# Substitutions in a nanobody against sulfurtransferase TusA

Target, sulfurtransferase TusA: MQADAVLDARGLLCPMPIVKLSQKIKTMDSGQVLEVQADDKGAAVDIPAWCQKTGNIYLGSEAGSNYTSYYVKKS

Starting nanobody, numbered sequentially along the chain: QLQLVESGGGLVQAGGSMRLSCAASRNVGDDMVGWHRQAPGKQRELVAKILLDRIYAADSVKGRFTISRDNTKNTVYLQMNSLKVEDTAVYYCAAFDLDILRWYWGQGTQVTVSS

Folding the sequences together gives this model.
Amino acid sequence: MQADAVLDARGLLCPMPIVKLSQKIKTMDSGQVLEVQADDKGAAVDIPAWCQKTGNIYLGSEAGSNYTSYYVKKS
Amino acid sequence: QLQLVESGGGLVQAGGSMRLSCAASRNVGDDMVGWHRQAPGKQRELVAKILLDRIYAADSVKGRFTISRDNTKNTVYLQMNSLKVEDTAVYYCAAFDLDILRWYWGQGTQVTVSS
């Protein structure tokens, strides 16, 4: 999946990936897509839930060997 | 600003069940709420958490422990089934406020699983 920006949250544990996500997405324009890279297993729960809470769009994820890429569209 | 009070811990035989309760001083439906545990000589570890309607449980407890929430009572529960001696720990209720980016912790409740 194509993204307009990438946030490297690998090595960060809950809740830091969504803390960094919340900070990064404020710098982006509506309609842009952010790729969040995280290896914390809880991020699979946290990122979709954060999108639901904040009104941003969870587009899905792509699992890699060492981390997962989560795609979020800013509303 | 947010107080969390755990209850329901105690002594239980291996294979048994126990339900922990966490009373919150306000609605926590929009917070990341969960249970962490710390066994003697070990680091505190996440057991299970809930954010909105999404639930995560650590591999060591999945299938045995269930987190749930009753927002009308501002209470979060941990149902623990098929308990093992290795589950012996102090269990802490914790909440992370996503708006101000702050943790709140309870004082803990002891769970002891006897063989």

All structures and binding effects described here were computed, and none was measured.

## Mutant 1: W103K

The binder was altered by W103K in CDR3, and its predicted grip on the target loosened. Trp103 had rested against the target's loop residue Pro15, whereas lysine found no lasting partner. The binder's Leu98 also lost contact with target Ile18. A flat aromatic ring covers proline well, which a flexible, charged chain probably could not do. The starting nanobody remained the current lead.

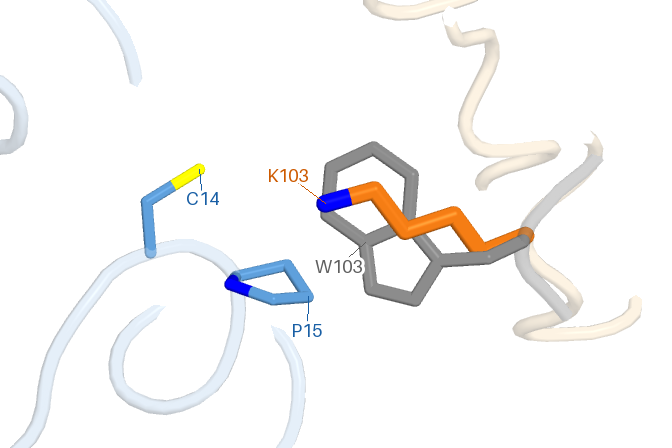
W103K near target Cys14 and Pro15, with the old side chain in gray, the new one in orange and target residues in blue. Here and below, any dashes link polar atoms that lie close in one sampled model; the description keeps to bonds found in a majority of the models.

## Mutant 2: R54T

R54T, in CDR2, seemed to hurt predicted binding badly. Arg54 had lain against Pro48 and Ala49 on a target helix, while threonine met only target Val45. The short, branched side chain apparently lacked the reach to cover the same patch.

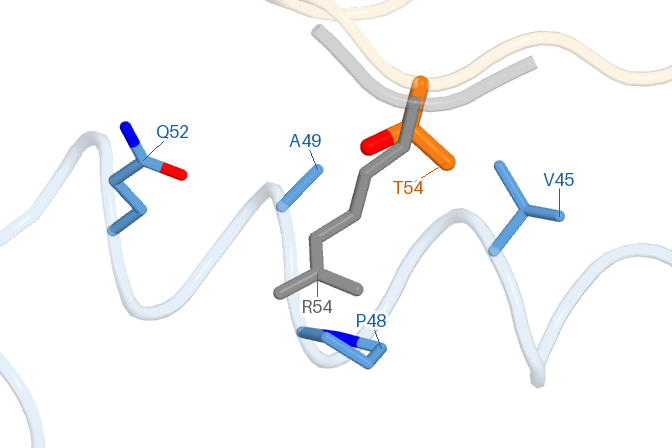
R54T beside target Val45, Pro48, Ala49 and Gln52.

## Mutant 3: L52Y

Where L52Y was made in CDR2, predicted affinity slipped. Tyrosine kept leucine's contacts with target Gln52 and Lys53 and added target Ala49. The contacts did not explain the decline, a reminder that touching more residues need not mean fitting better.

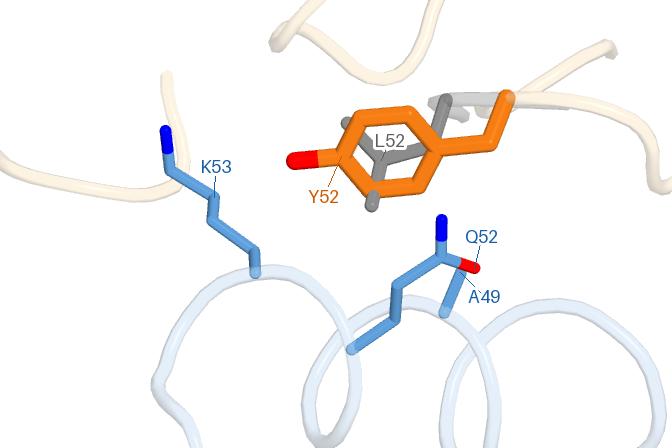
L52Y beside target Ala49, Gln52 and Lys53.

## Mutant 4: Y56N and L101R

The binder received Y56N in CDR2 and L101R in CDR3, and its modelled grip loosened greatly. Tyr56 had covered target Lys41, Gly42 and Val45, and Leu101 had met target Val19. The mutant could not be placed reliably on the target, so its contacts were unknown. Both substitutions traded nonpolar surface for polar groups, and either could have been responsible.

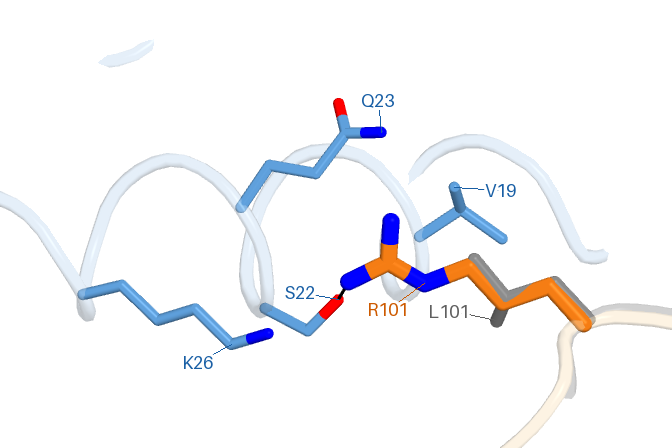
L101R with target Val19, Ser22, Gln23 and Lys26.

## Mutant 5: I55Y and F96M

I55Y in CDR2 with F96M in CDR3 appeared to harm computed binding severely. Binder residue 55 only grazed target Val45, before and after. Phe96 had spanned target Pro15 and Val19, but methionine held only Pro15. Poorer coverage of this hydrophobic patch was a plausible cause, although the two substitutions were not separated.

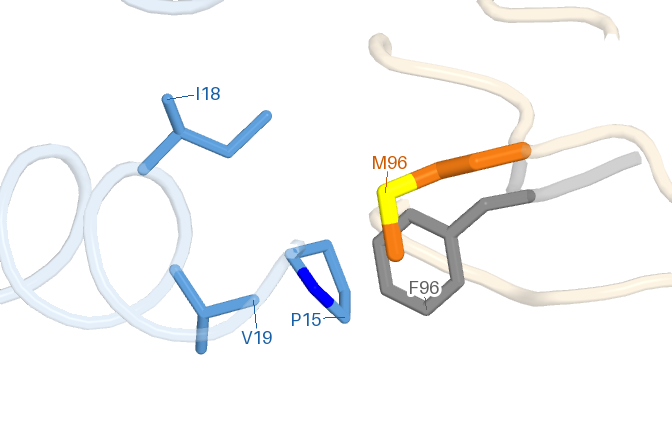
F96M with target Pro15, Ile18 and Val19.

## Mutant 6: L98K

With L98K in CDR3, expected affinity fell sharply. Leu98 had sat against target Ile18 and Lys53, and the mutant gave no trustworthy bound arrangement. A positive charge was probably ill suited to a site between a hydrophobic residue and another lysine.

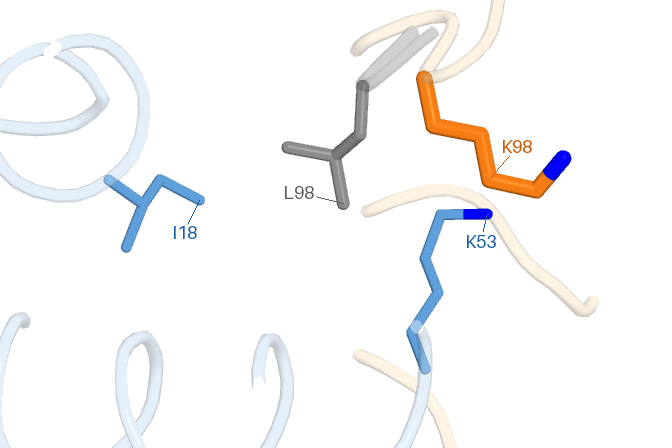
L98K, laid onto the current lead's pose, with target Ile18 and Lys53.

## Mutant 7: R54V and Y56F

The binder was altered by R54V and Y56F, leaving its predicted grip much weaker. Phe56 preserved the contacts with target Lys41, Gly42 and Val45. Val54, like threonine earlier, gave up target Pro48 and Ala49 for Val45. That resemblance pointed toward position 54, though a cost from removing the tyrosine hydroxyl could not be excluded.

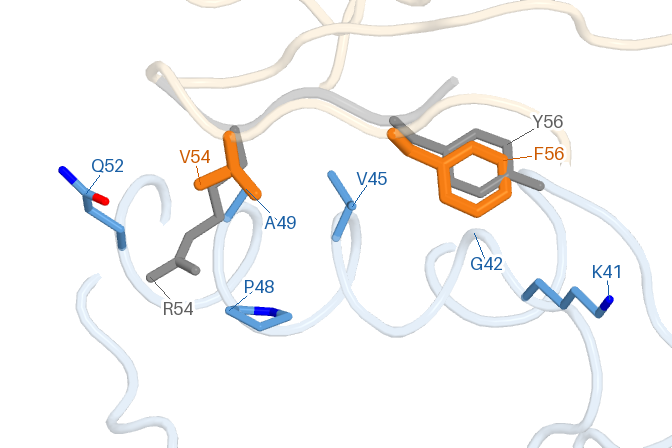
R54V and Y56F with target Lys41, Gly42, Val45, Pro48 and Ala49.

## Mutant 8: R54L and Y56L

R54L with Y56L seemed to hurt modelled binding. Leu54 reached target Val45 and Ala49 but missed Pro48, and Leu56 only skimmed the surface that tyrosine had covered. The binder's Leu52 gained contact with target Ala49. Keeping Ala49 covered may have made this loss milder than the previous one.

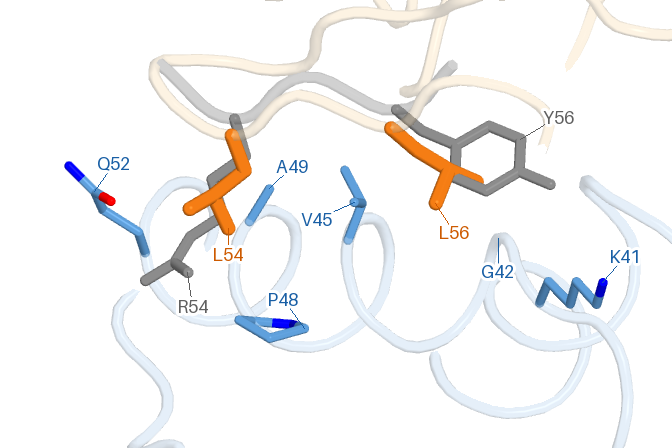
R54L and Y56L with target Lys41, Gly42, Val45, Pro48 and Ala49.

## Mutant 9: R54S and Y56G

Where R54S and Y56G were made, computed affinity dropped steeply. Ser54 merely brushed target Val45 and Ala49, Gly56 made no persistent contact, and the binder's Leu98 lost target Ile18. Two such small residues probably left much of the helix face uncovered. The starting nanobody was still the current lead.

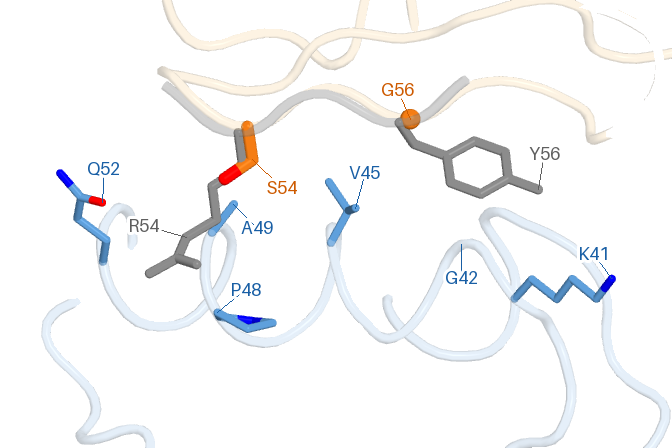
R54S and Y56G with target Lys41, Gly42, Val45, Pro48 and Ala49.

## Mutant 10: D30T and R54Y

The binder received D30T in CDR1 and R54Y, and its predicted grip tightened. Tyr54 retained target Pro48 and Ala49, and also lay against target Gln52 and hydrogen-bonded to it. Thr30, like the aspartate before it, only grazed target Lys53. The contacts suggested that the broad ring suited the helix, but neither substitution was tested alone. Both were carried forward into the current lead.

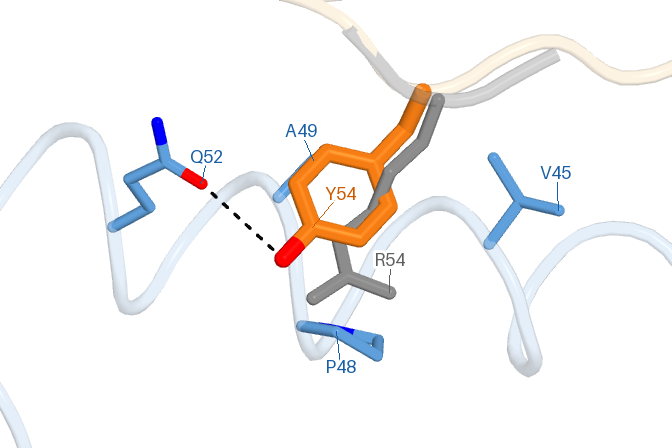
R54Y with target Val45, Pro48, Ala49 and Gln52.

## Mutant 11: Y54L and I55M

Y54L with I55M appeared to weaken predicted binding. Leu54 touched target Val45, Pro48 and Ala49 but lost Gln52 and its hydrogen bond. Met55 stayed marginal to target Val45, and the binder's Leu52 gained target Ala49. Leucine may have been an incomplete replacement for the aromatic ring, though I55M could have contributed. The current lead kept Tyr54 and Ile55.

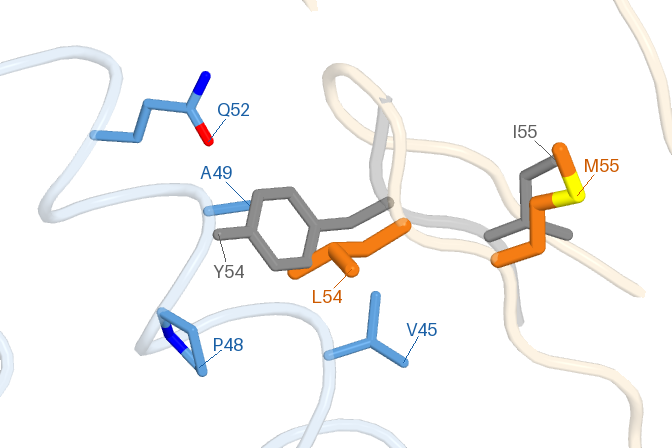
Y54L and I55M with target Val45, Pro48, Ala49 and Gln52.

## Mutant 12: K49Q and L98W

With K49Q in CDR2 and L98W, modelled affinity fell a long way. Lys49 had touched target Cys14 and formed a salt bridge with target Asp46, while Leu98 had met target Ile18 and Lys53. No dependable placement emerged for the mutant. Neutral glutamine cannot form that salt bridge and tryptophan may have crowded its site, but both explanations remained inferences.

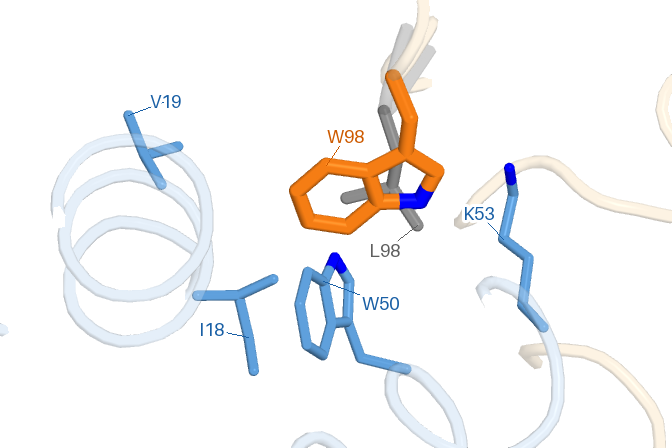
L98W with target Ile18, Val19, Trp50 and Lys53.

## Mutant 13: Y56W and L98W

The binder was altered by Y56W and L98W, and its computed grip loosened markedly. Trp56 kept target Gly42 and Val45 but lost Lys41. Trp98 added target Pro15 to Ile18 and Lys53, while the binder's Tyr54 no longer lay against target Gln52. The two bulky rings may have disturbed the overall fit.

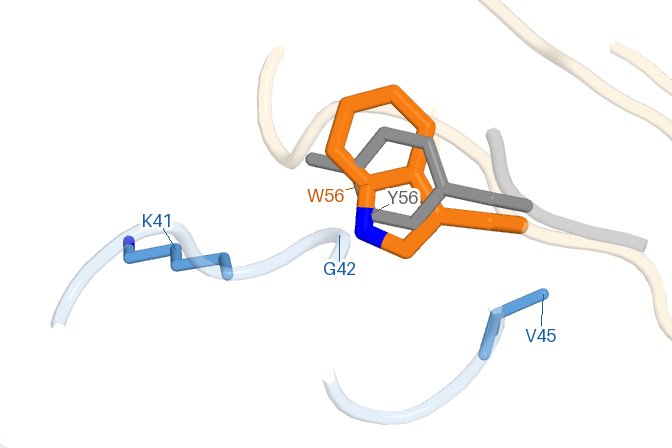
Y56W with target Lys41, Gly42 and Val45.

## Mutant 14: F96L and L98V

F96L with L98V seemed to hurt expected binding greatly. Leu96 kept target Pro15 but lost Val19, and Val98 kept target Lys53 but lost Ile18. Elsewhere, binder Leu46 met target Cys14 and binder Lys49 settled against target Asp46, while binder Met32 and Tyr54 lost their packing with target Cys14 and Gln52, respectively. Shrinking both CDR3 residues apparently shifted the wider interface.

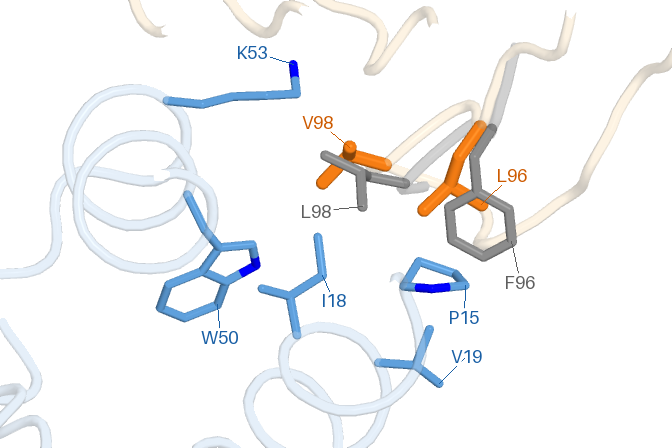
F96L and L98V with target Pro15, Ile18, Val19, Trp50 and Lys53.

## Mutant 15: L101E

Where L101E was made, predicted affinity climbed. Leu101 had rested on target Val19, whereas glutamate lightly touched target Val19, Ser22 and Gln23. The binder's Tyr54 also lost its packing against target Gln52. These contacts did not readily explain the gain, although a carboxylate may have suited this partly polar edge. L101E joined the current lead.

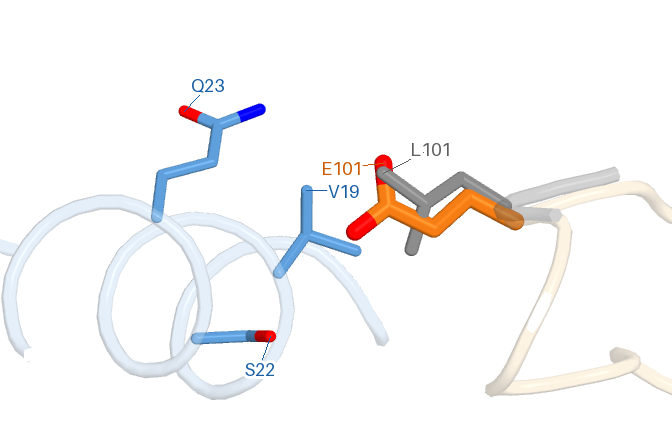
L101E with target Val19, Ser22 and Gln23.

## Mutant 16: L51F and L98V

The binder received L51F in CDR2 and L98V, and its modelled grip tightened. Leu51 had touched only target Ala49, but phenylalanine extended across Asp46, Ala49, Trp50 and Lys53. Val98 again met only target Lys53.

Elsewhere, the binder's Met32 gained target Asp46, its Glu101 settled on target Val19, and its Lys49 exchanged target Cys14 for Gly42. Binder Thr30 lost target Lys53, and binder Tyr54 lost its hydrogen bond to target Gln52. Fuller coverage of the helix by Phe51 was a plausible reason for the gain, though neither substitution was isolated. Both were kept.

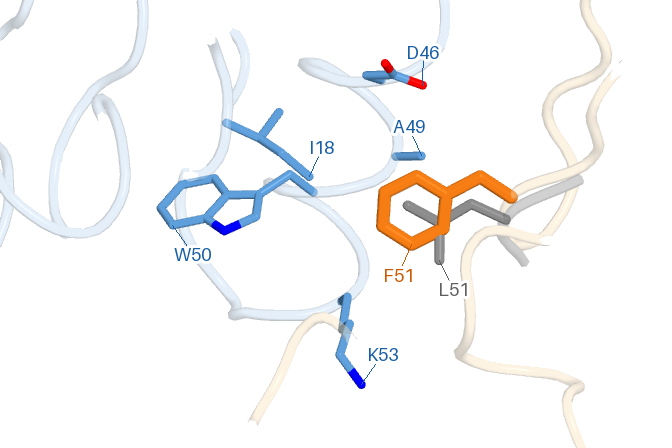
L51F with target Ile18, Asp46, Ala49, Trp50 and Lys53.

## The final design: D30T, L51F, R54Y, L98V and L101E

Mutant 16 was the best design overall. It was predicted to bind far better than the starting nanobody, and its interface was modelled with confidence.

Final sequence: QLQLVESGGGLVQAGGSMRLSCAASRNVGTDMVGWHRQAPGKQRELVAKIFLDYIYAADSVKGRFTISRDNTKNTVYLQMNSLKVEDTAVYYCAAFDVDIERWYWGQGTQVTVSS

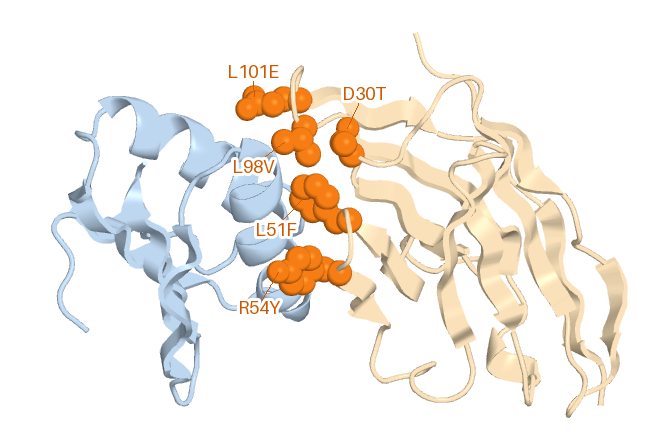
The whole final complex, with the target in pale blue, the binder in pale orange and side chains that differ from the start as orange spheres.

## What TusA wants from a binder

The predictions favored aromatic CDR2 side chains along the target's helical stretch from Lys41 to Lys53. Binder Tyr56 covered target Lys41, Gly42 and Val45, binder Tyr54 covered target Val45, Pro48 and Ala49, and binder Phe51 reached target Trp50. The hydrogen bond from Tyr54 appeared dispensable, since the final design lacked it. Rings did not help everywhere, as leucine outperformed tyrosine at binder position 52.

Around the target's Cys14, Pro15 and Val19, the favored designs kept binder Met32, Phe96 and Trp103. Nearby, they carried a modest aliphatic residue at position 98, and glutamate was preferred to leucine at 101. Salt bridges from binder Lys49, Asp59 and Asp99 to target Asp46, Lys41 and Lys53, respectively, were present in both the starting and final designs, though none was tested alone.

The predictions argued against short side chains at binder position 54 and lysine at 98 or 103. They also disfavored every mutant that replaced Lys49, Tyr56 or Phe96 or put tryptophan at 98, although that evidence came only from paired substitutions.